Substitutions in a nanobody designed against the protease Prp

The target, ribosomal processing cysteine protease Prp from a Clostridiales bacterium: MVKVIIFTNRGILRGFSISGHAGSAAAGKDIVCAAVSSAAYLVANTITDVIGIKAQPKVDEATMCLKLTKEKSIKAQVILKGFALHIKELEKAHPKNIKVIYGGVKNA

The starting nanobody: QVQLQESGGGLVQAGGSLRLSCAVSGIIDEIDVLYWYRQAPGKQRELVAIILDESGTDYADSAKGRFTISRDNTKNTVYLQMDNLKPEDTAVYYCNAFAENGFYWGQGTQVTVSS

A model of the two together, with the target as the first chain:
């Protein structure tokens, strides 16, 4: 199961985490992992290279995370809200493979 | 900046319990998410449990109902209580933290469940 955390602080979206089976290979799970990963990179690349916000997603074998400062997050609300909506729709379509979690994070 | 140290692993019979600890040192206030992962021989590392800084926990399906993640801020320690252990729970268990500057991993603790 892919776990997607939407980082929040006082109603503002601050970023996301993707963990679980990201990059794991079963045929049906590859499609779900690919859909989630593709959406995450679209969002990250839009933030960094289209909007022009200085930030760097962190990726290891198991997890991809992006957290923005409060000021940077305010400039990225539209795309982050779009991501949250998109991932929640993917969860509805694949409830056994995706879970969305909202989680509070500290100001930074 | 953040250092993680797991403990509490060992050998236990099926149906038994263990409590793993992840001691956190360094700048603990910067940790946003802490994960427990496990890796069995010849398998990929898999997610077991999640605890968020403000609130919230989540579990892999294989752990749900048997494992409980918790935090004691006075001891700067995150716990994984593992009950009703099964041979398939045999793995090295890792704590992992996401903080501002990236991921931090512990060295792992071995859990072995005999049938």
């Amino acid at each position: 199961m892919v776990k997607v955390i939407i980082f929040t602080n006082r109603g503002i979206l601050r970023g996301f985490s993707i963990s679980g089976h990201a990059g794991s290979a079963a045929a049906g799970k590859d499609i779900v992992c690919a859909a989630v990963s593709s959406a995450a990179y679209l969002v990250a690349n839009t933030i960094t290279d289209v909007i022009g916000i200085k930030a760097q997603p962190k990726v290891d074998e198991a997890t991809m995370c992006l957290k923005l400062t409060k000021e940077k997050s305010i400039k990225a609300q539209v795309i982050l809200k779009g991501f949250a909506l998109h991932i929640k729709e993917l969860e509805k379509a694949h409830p056994k493979n995706i879970k969305v979690i909202y989680g509070g994070v500290k100001n930074a | 900046q953040v250092q993680l140290q797991e403990s509490g692993g060992g050998l236990v019979q099926a149906g038994g319990s263990l409590r793993l600890s992840c001691a956190v040192s360094g700048i603990i206030d910067e940790i946003d998410v802490l994960y427990w992962y496990r890796q069995a021989p010849g398998k990929q590392r898999e997610l077991v449990a999640i605890i968020l800084d403000e609130s919230g926990t989540d579990y892999a399906d294989s752990a749900k109902g048997r494992f409980t993640i918790s935090r004691d801020n006075t001891k700067n320690t995150v716990y994984l209580q593992m009950d009703n252990l099964k041979p398939e729970d045999t793995a090295v268990y890792y704590c992992n933290a996401f903080a501002e500057n990236g991921f931090y991993w512990g060295q792992g603790t071995q859990v072995t469940v005999s049938s």

The site lay mostly on the target's strands. It included hydrophobic Ile5, Phe7 and Ile101, a stretch from Lys58 to Lys67, and the tail around Gly104, with Lys3, Lys99 and Lys106 adding positive charge. Numbering runs sequentially along each chain, not by an antibody scheme.

Every structure and outcome here was computed, with a model's score of the interface standing in for experiment. Each mutant was made from, and compared with, the best design so far, called the reference.

We began with phenylalanine 103 to alanine, which was predicted to bind far worse. This CDR3 ring had rested against target Lys58, Val59, Asp60, Thr63 and Cys65. With only a methyl group left to cover that surface, the model could no longer place the nanobody reliably.

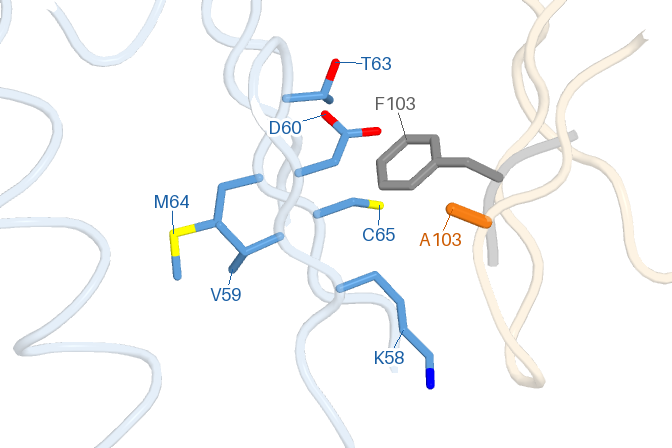
Phenylalanine 103 to alanine beside target Lys58 to Cys65, with the old side chain gray, the new one orange and target residues blue. Here and below, any dashes link polar atoms that lie close in one sampled model; the text follows the consensus of the predictions, so the two can differ.

The next mutant combined isoleucine 28 to methionine, tyrosine 35 to phenylalanine and phenylalanine 103 to threonine. It was far inferior by the score, and its placement was uncertain. Binder Ile28 had made no lasting contact, but Tyr35 lost the hydroxyl that could bond to target Ser17. Given the alanine result, removing the ring at 103 may have been enough.

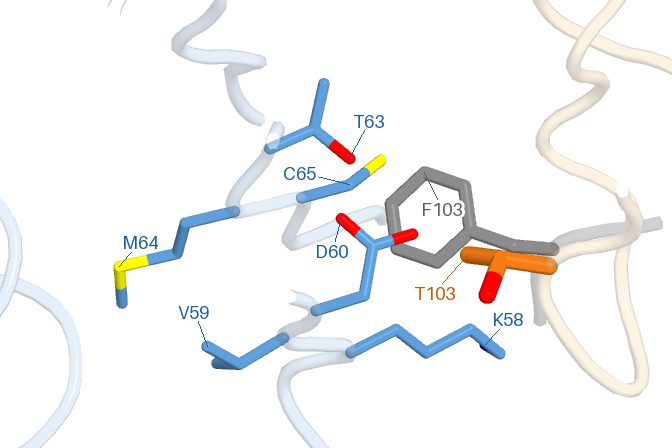
Phenylalanine 103 to threonine, near target Lys58, Asp60, Thr63 and Cys65.

Valine 33 to serine was predicted to weaken binding greatly. The CDR1 valine had sat against target Ile5 and Phe7. A small polar group probably suited that greasy patch poorly, and no dependable complex emerged.

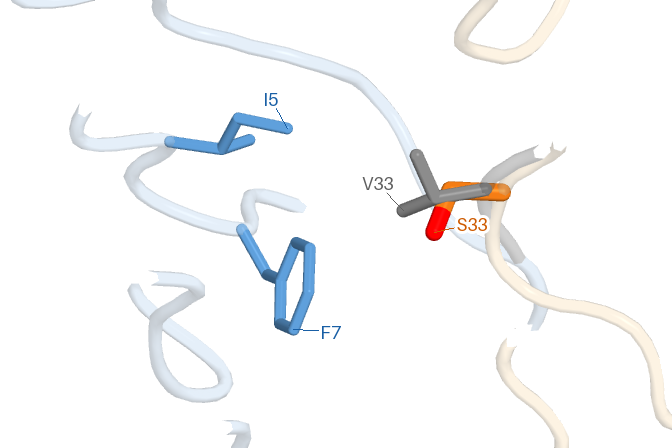
Valine 33 to serine, overlaid on the reference pose beside target Ile5 and Phe7.

Aspartate 32 to glutamate, isoleucine 50 to valine, aspartate 53 to tyrosine and aspartate 58 to glutamine together gave what was expected to be a much weaker binder. The aspartates had formed salt bridges: 32 with target Lys67, 53 with Lys106, and 58 with Lys3 and Lys99. Binder Ile50 had touched target Lys3 and Ile5. The docking became uncertain, and blame could not be divided.

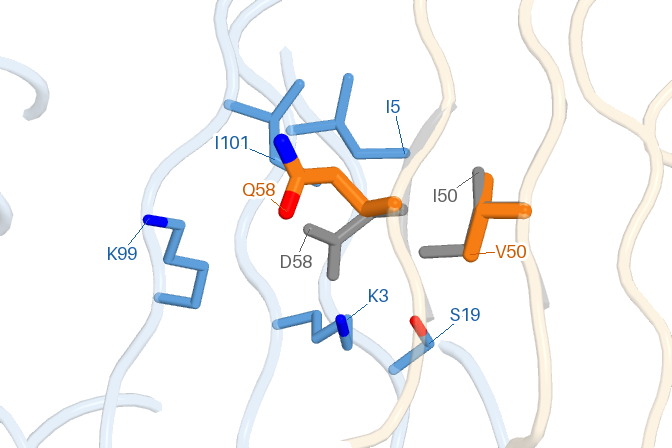
Aspartate 58 to glutamine and isoleucine 50 to valine, near target Lys3, Ile5, Lys99 and Ile101.

A mutant with aspartate 29 to isoleucine, aspartate 58 to tyrosine and asparagine 101 to phenylalanine was predicted to bind far worse. Binder Asn101 had only grazed target Lys58, whereas Asp29 had paired with target Lys106. Stripping two acids from a lysine-rich site may explain why no convincing arrangement was found.

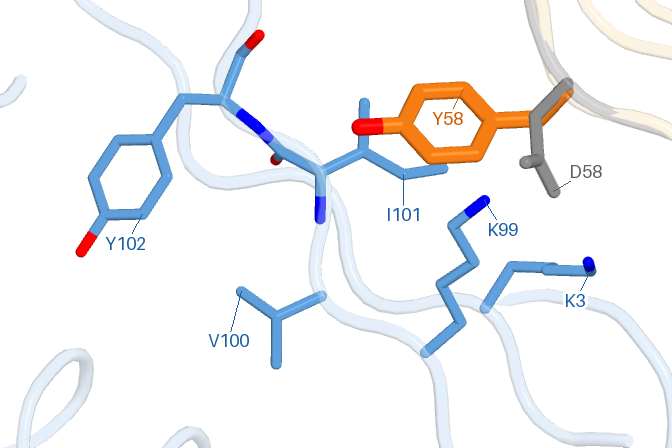
Aspartate 58 to tyrosine, overlaid on the reference pose near target Lys3, Lys99 and Ile101.

Aspartate 32 to tryptophan, isoleucine 50 to tyrosine and leucine 52 to serine were jointly far inferior by the score. They removed the acid facing target Lys67, put a bulky ring by Lys3 and Ile5, and shrank the side chain covering Ile5 and Gly103. Any of these might have caused the unreliable placement.

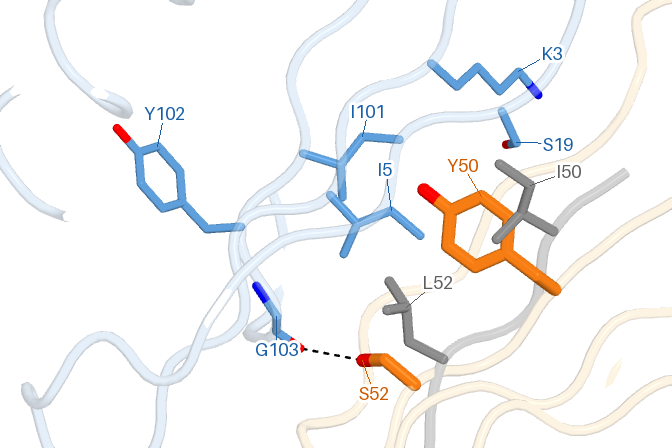
Isoleucine 50 to tyrosine and leucine 52 to serine, near target Lys3, Ile5 and Gly103.

Leucine 52 to phenylalanine was predicted to weaken binding. The ring kept the leucine's contacts with target Ile5 and Gly103 and also reached Ile101. But binder Ile50 let go of target Ile5, Asp53 lost its salt bridge, and Glu54 lost its backbone hydrogen bond to target Gly104. The extra bulk seemed to unseat neighbouring CDR2 residues.

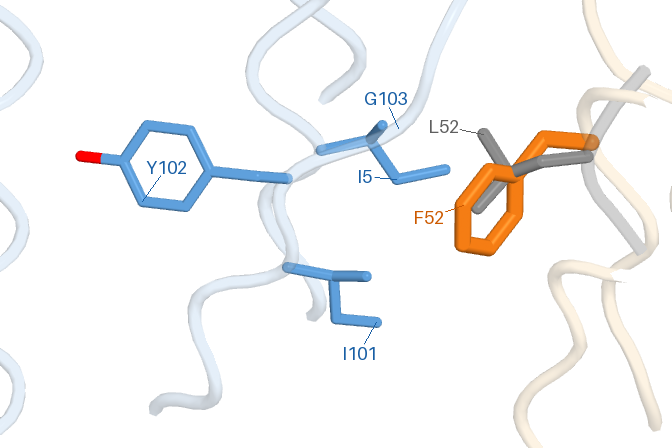
Leucine 52 to phenylalanine, beside target Ile5, Ile101 and Gly103.

With phenylalanine 98 to glutamine, the nanobody was expected to be a weaker binder. The ring had lain against target Phe7, Lys58, Cys65 and Lys67; glutamine kept only Cys65 and bonded to Ser17. Binder Arg45 gained a salt bridge with target Glu61, but CDR2 lost contacts with target Ile5, Gly104 and Val105. Polar gains apparently could not replace the aromatic surface.

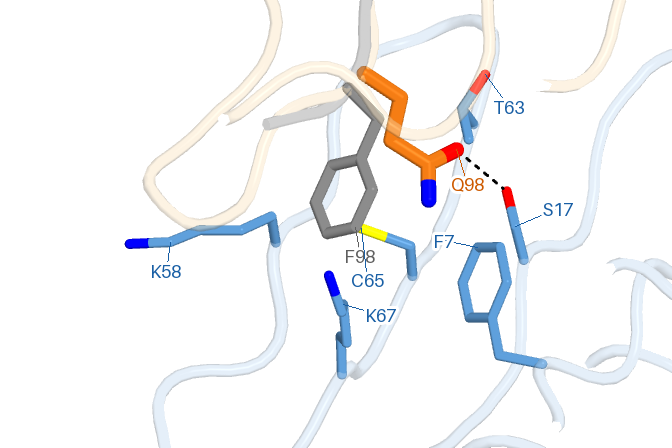
Glutamine in place of phenylalanine 98, among target Phe7, Ser17, Lys58, Cys65 and Lys67.

Isoleucine 50 to methionine was predicted to bind far worse, with no trustworthy docking. Both residues are hydrophobic, so the fit against target Lys3 and Ile5 probably depended on isoleucine's particular branched shape.

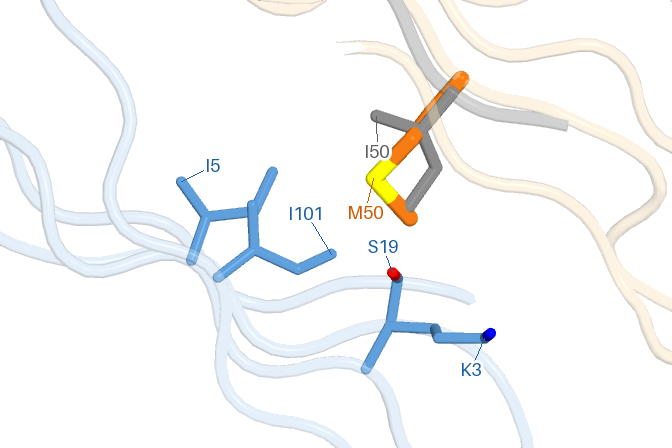
Isoleucine 50 to methionine, next to target Lys3 and Ile5.

Leucine 52 to threonine, serine 55 to glycine and threonine 57 to isoleucine were together predicted to strengthen binding, and this mutant became the reference. Threonine still touched target Ile5 and Gly103 and added a hydrogen bond to the Gly104 backbone. Binder position 55 stayed clear of the target, and Ile57 brushed target Ile101. The new bond was a plausible cause, though no substitution was tested alone.

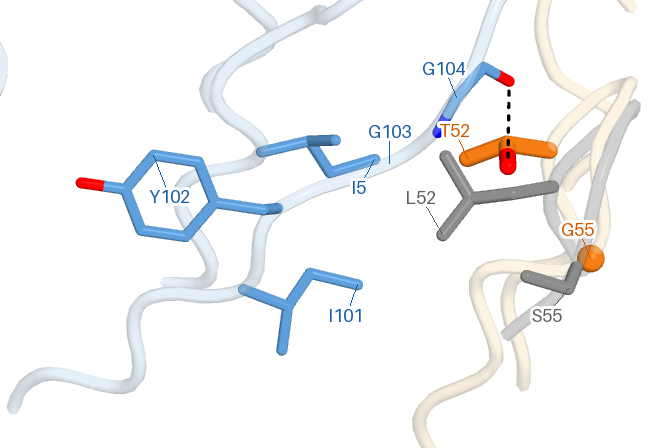
Leucine 52 to threonine and serine 55 to glycine, near target Ile5, Gly103 and Gly104.

Threonine 52 to serine, aspartate 58 to methionine and asparagine 101 to aspartate made a mutant far inferior by the score. Serine kept a hydroxyl but lacked threonine's methyl, and methionine could not form salt bridges with target Lys3 and Lys99. Binder Asn101 had by then made a backbone hydrogen bond to target Lys58. The model settled on no clear complex, leaving the cause open.

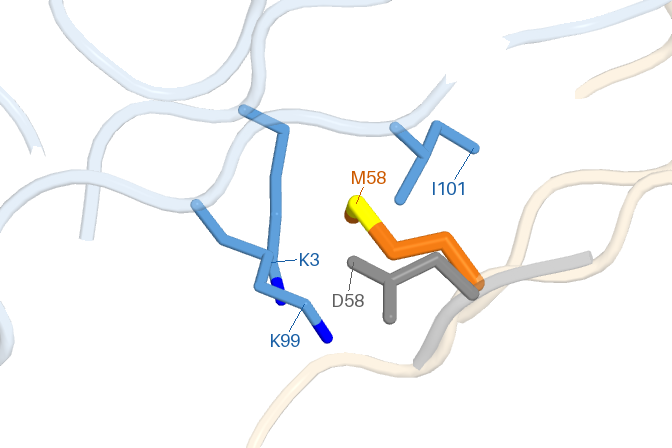
Aspartate 58 to methionine, overlaid on the reference pose by target Lys3, Lys99 and Ile101.

Aspartate 53 to serine was predicted to bind better and was carried forward. In the reference, the aspartate no longer formed a salt bridge with target Lys106, instead touching it and bonding to its backbone. Serine did both, while binder Glu54 gained contact with that lysine. The charge therefore seemed dispensable, although the contacts did not fully explain the gain.

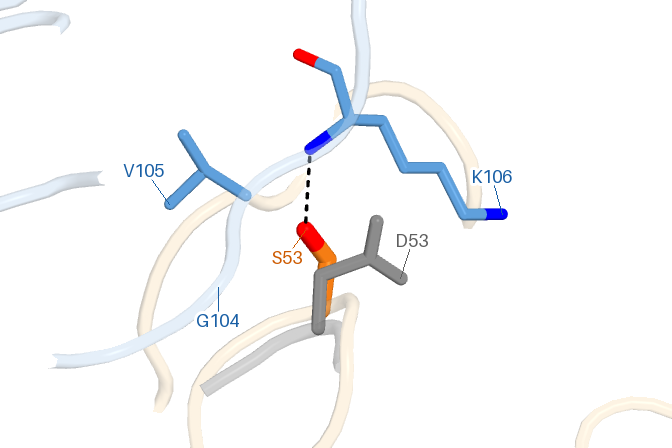
Aspartate 53 to serine, beside target Gly104, Val105 and Lys106.

Next came glutamate 30 to aspartate, glutamate 54 to tyrosine, phenylalanine 98 to tyrosine and glycine 102 to aspartate. This mutant was superior by the score and became the reference. Binder Tyr98 kept the ring's contacts and added a hydrogen bond to the backbone of target Lys67, while Tyr54 preserved the backbone pairing with target Gly104. Positions 30 and 102 made little or no contact. Binder Asp32 and Ser53 gained contact with target Val105, and Val33 with Ile5, though Ser53 lost its bond to Lys106. The hydroxyl at 98 may have helped, but its share was not isolated.

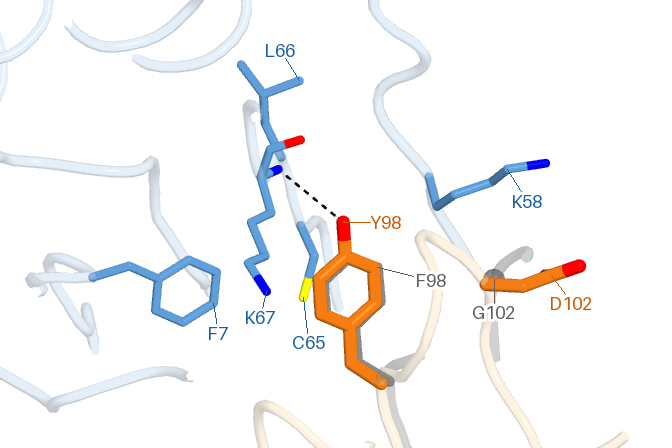
Phenylalanine 98 to tyrosine and glycine 102 to aspartate, near target Phe7, Lys58, Cys65 and Lys67.

Aspartate 32 to tyrosine, tyrosine 35 to lysine, tyrosine 54 to glycine and aspartate 58 to isoleucine were together predicted to weaken binding. Binder Tyr32 made no lasting contact, Lys35 bonded to target Thr63 instead of Ser17, and Gly54 lost the backbone pairing. Binder Ile58 touched target Lys3 and Lys99 without salt bridges. The nanobody shifted, and new polar contacts from its Asp29 and Asp30 apparently did not compensate.

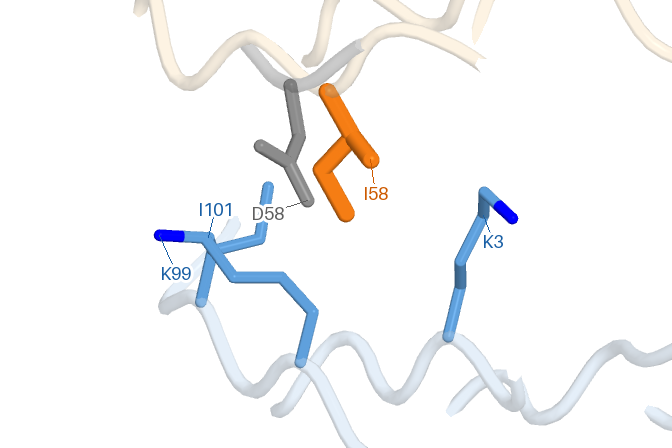
Aspartate 58 to isoleucine, among target Lys3, Lys99 and Ile101.

With aspartate 32 to glutamate, tyrosine 35 to leucine, tyrosine 59 to phenylalanine and aspartate 102 to glycine, a much weaker binder was expected. Its position was uncertain. Binder Tyr59 had bonded to target Lys3 through its backbone, and Gly102 had been tolerated earlier. Suspicion thus fell on the longer acid facing target Lys67 and on leucine's inability to bond to Ser17.

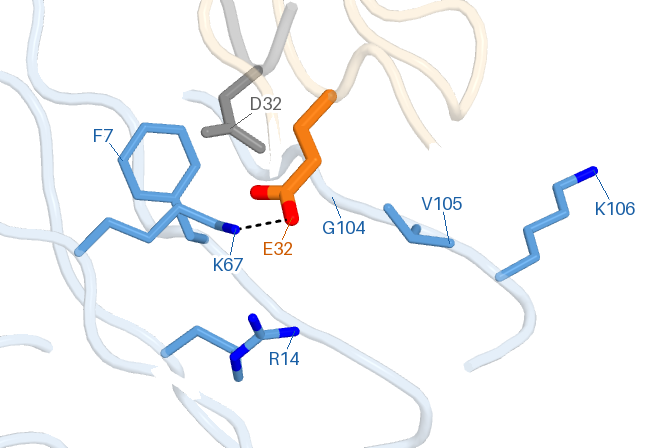
Aspartate 32 to glutamate, near target Phe7, Lys67 and Val105.

Aspartate 102 to arginine left predicted binding about the same, and the reference stood. The aspartate had only skimmed target Lys58, and arginine made no consistent contact. Binder Asn101 gained contacts with target Gln56 and Lys58 as Tyr98 lost Lys58. This position probably lay too far out for charge to matter much.

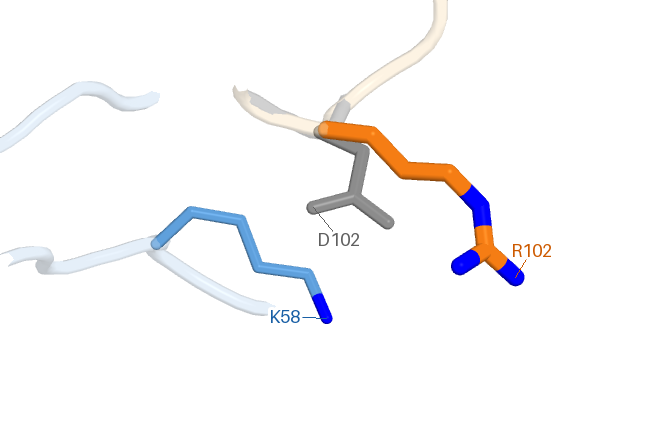
Aspartate 102 to arginine, with target Lys58.

The best design carried Asp30, Thr52, Ser53, Tyr54, Gly55, Ile57, Tyr98 and Asp102. It had a confidently modelled interface and was predicted to bind far better than the start.

Its sequence: QVQLQESGGGLVQAGGSLRLSCAVSGIIDDIDVLYWYRQAPGKQRELVAIITSYGGIDYADSAKGRFTISRDNTKNTVYLQMDNLKPEDTAVYYCNAYAENDFYWGQGTQVTVSS

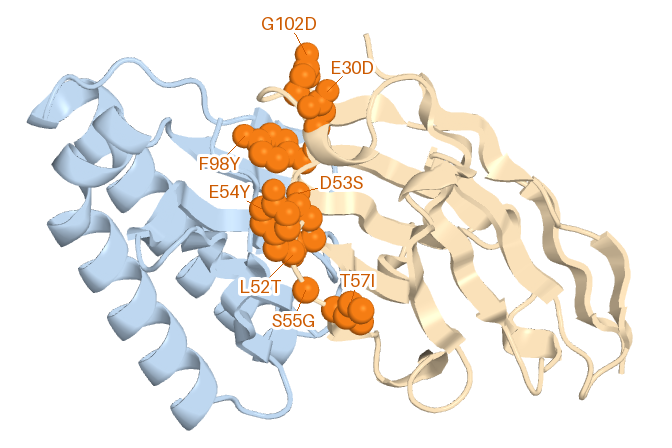
The final complex, with the target pale blue, the binder pale orange and side chains changed from the start as orange spheres.

What did this target want? The predictions favored aromatic rings at binder positions 98 and 103, covering target Cys65 and its surroundings, and branched hydrophobic Val33 and Ile50 against target Ile5. They favored compact, hydroxyl-bearing Thr52 and Ser53, with CDR2 hydrogen-bonded to the backbone of target Gly104. On evidence from combined substitutions only, they also favored keeping binder Asp32 and Asp58 opposite target lysines, and Tyr35 beside target Ser17. They argued against shrinking the ring at 103, placing serine at 33 or glutamine at 98, swapping in methionine at 50, or crowding position 52 with a ring.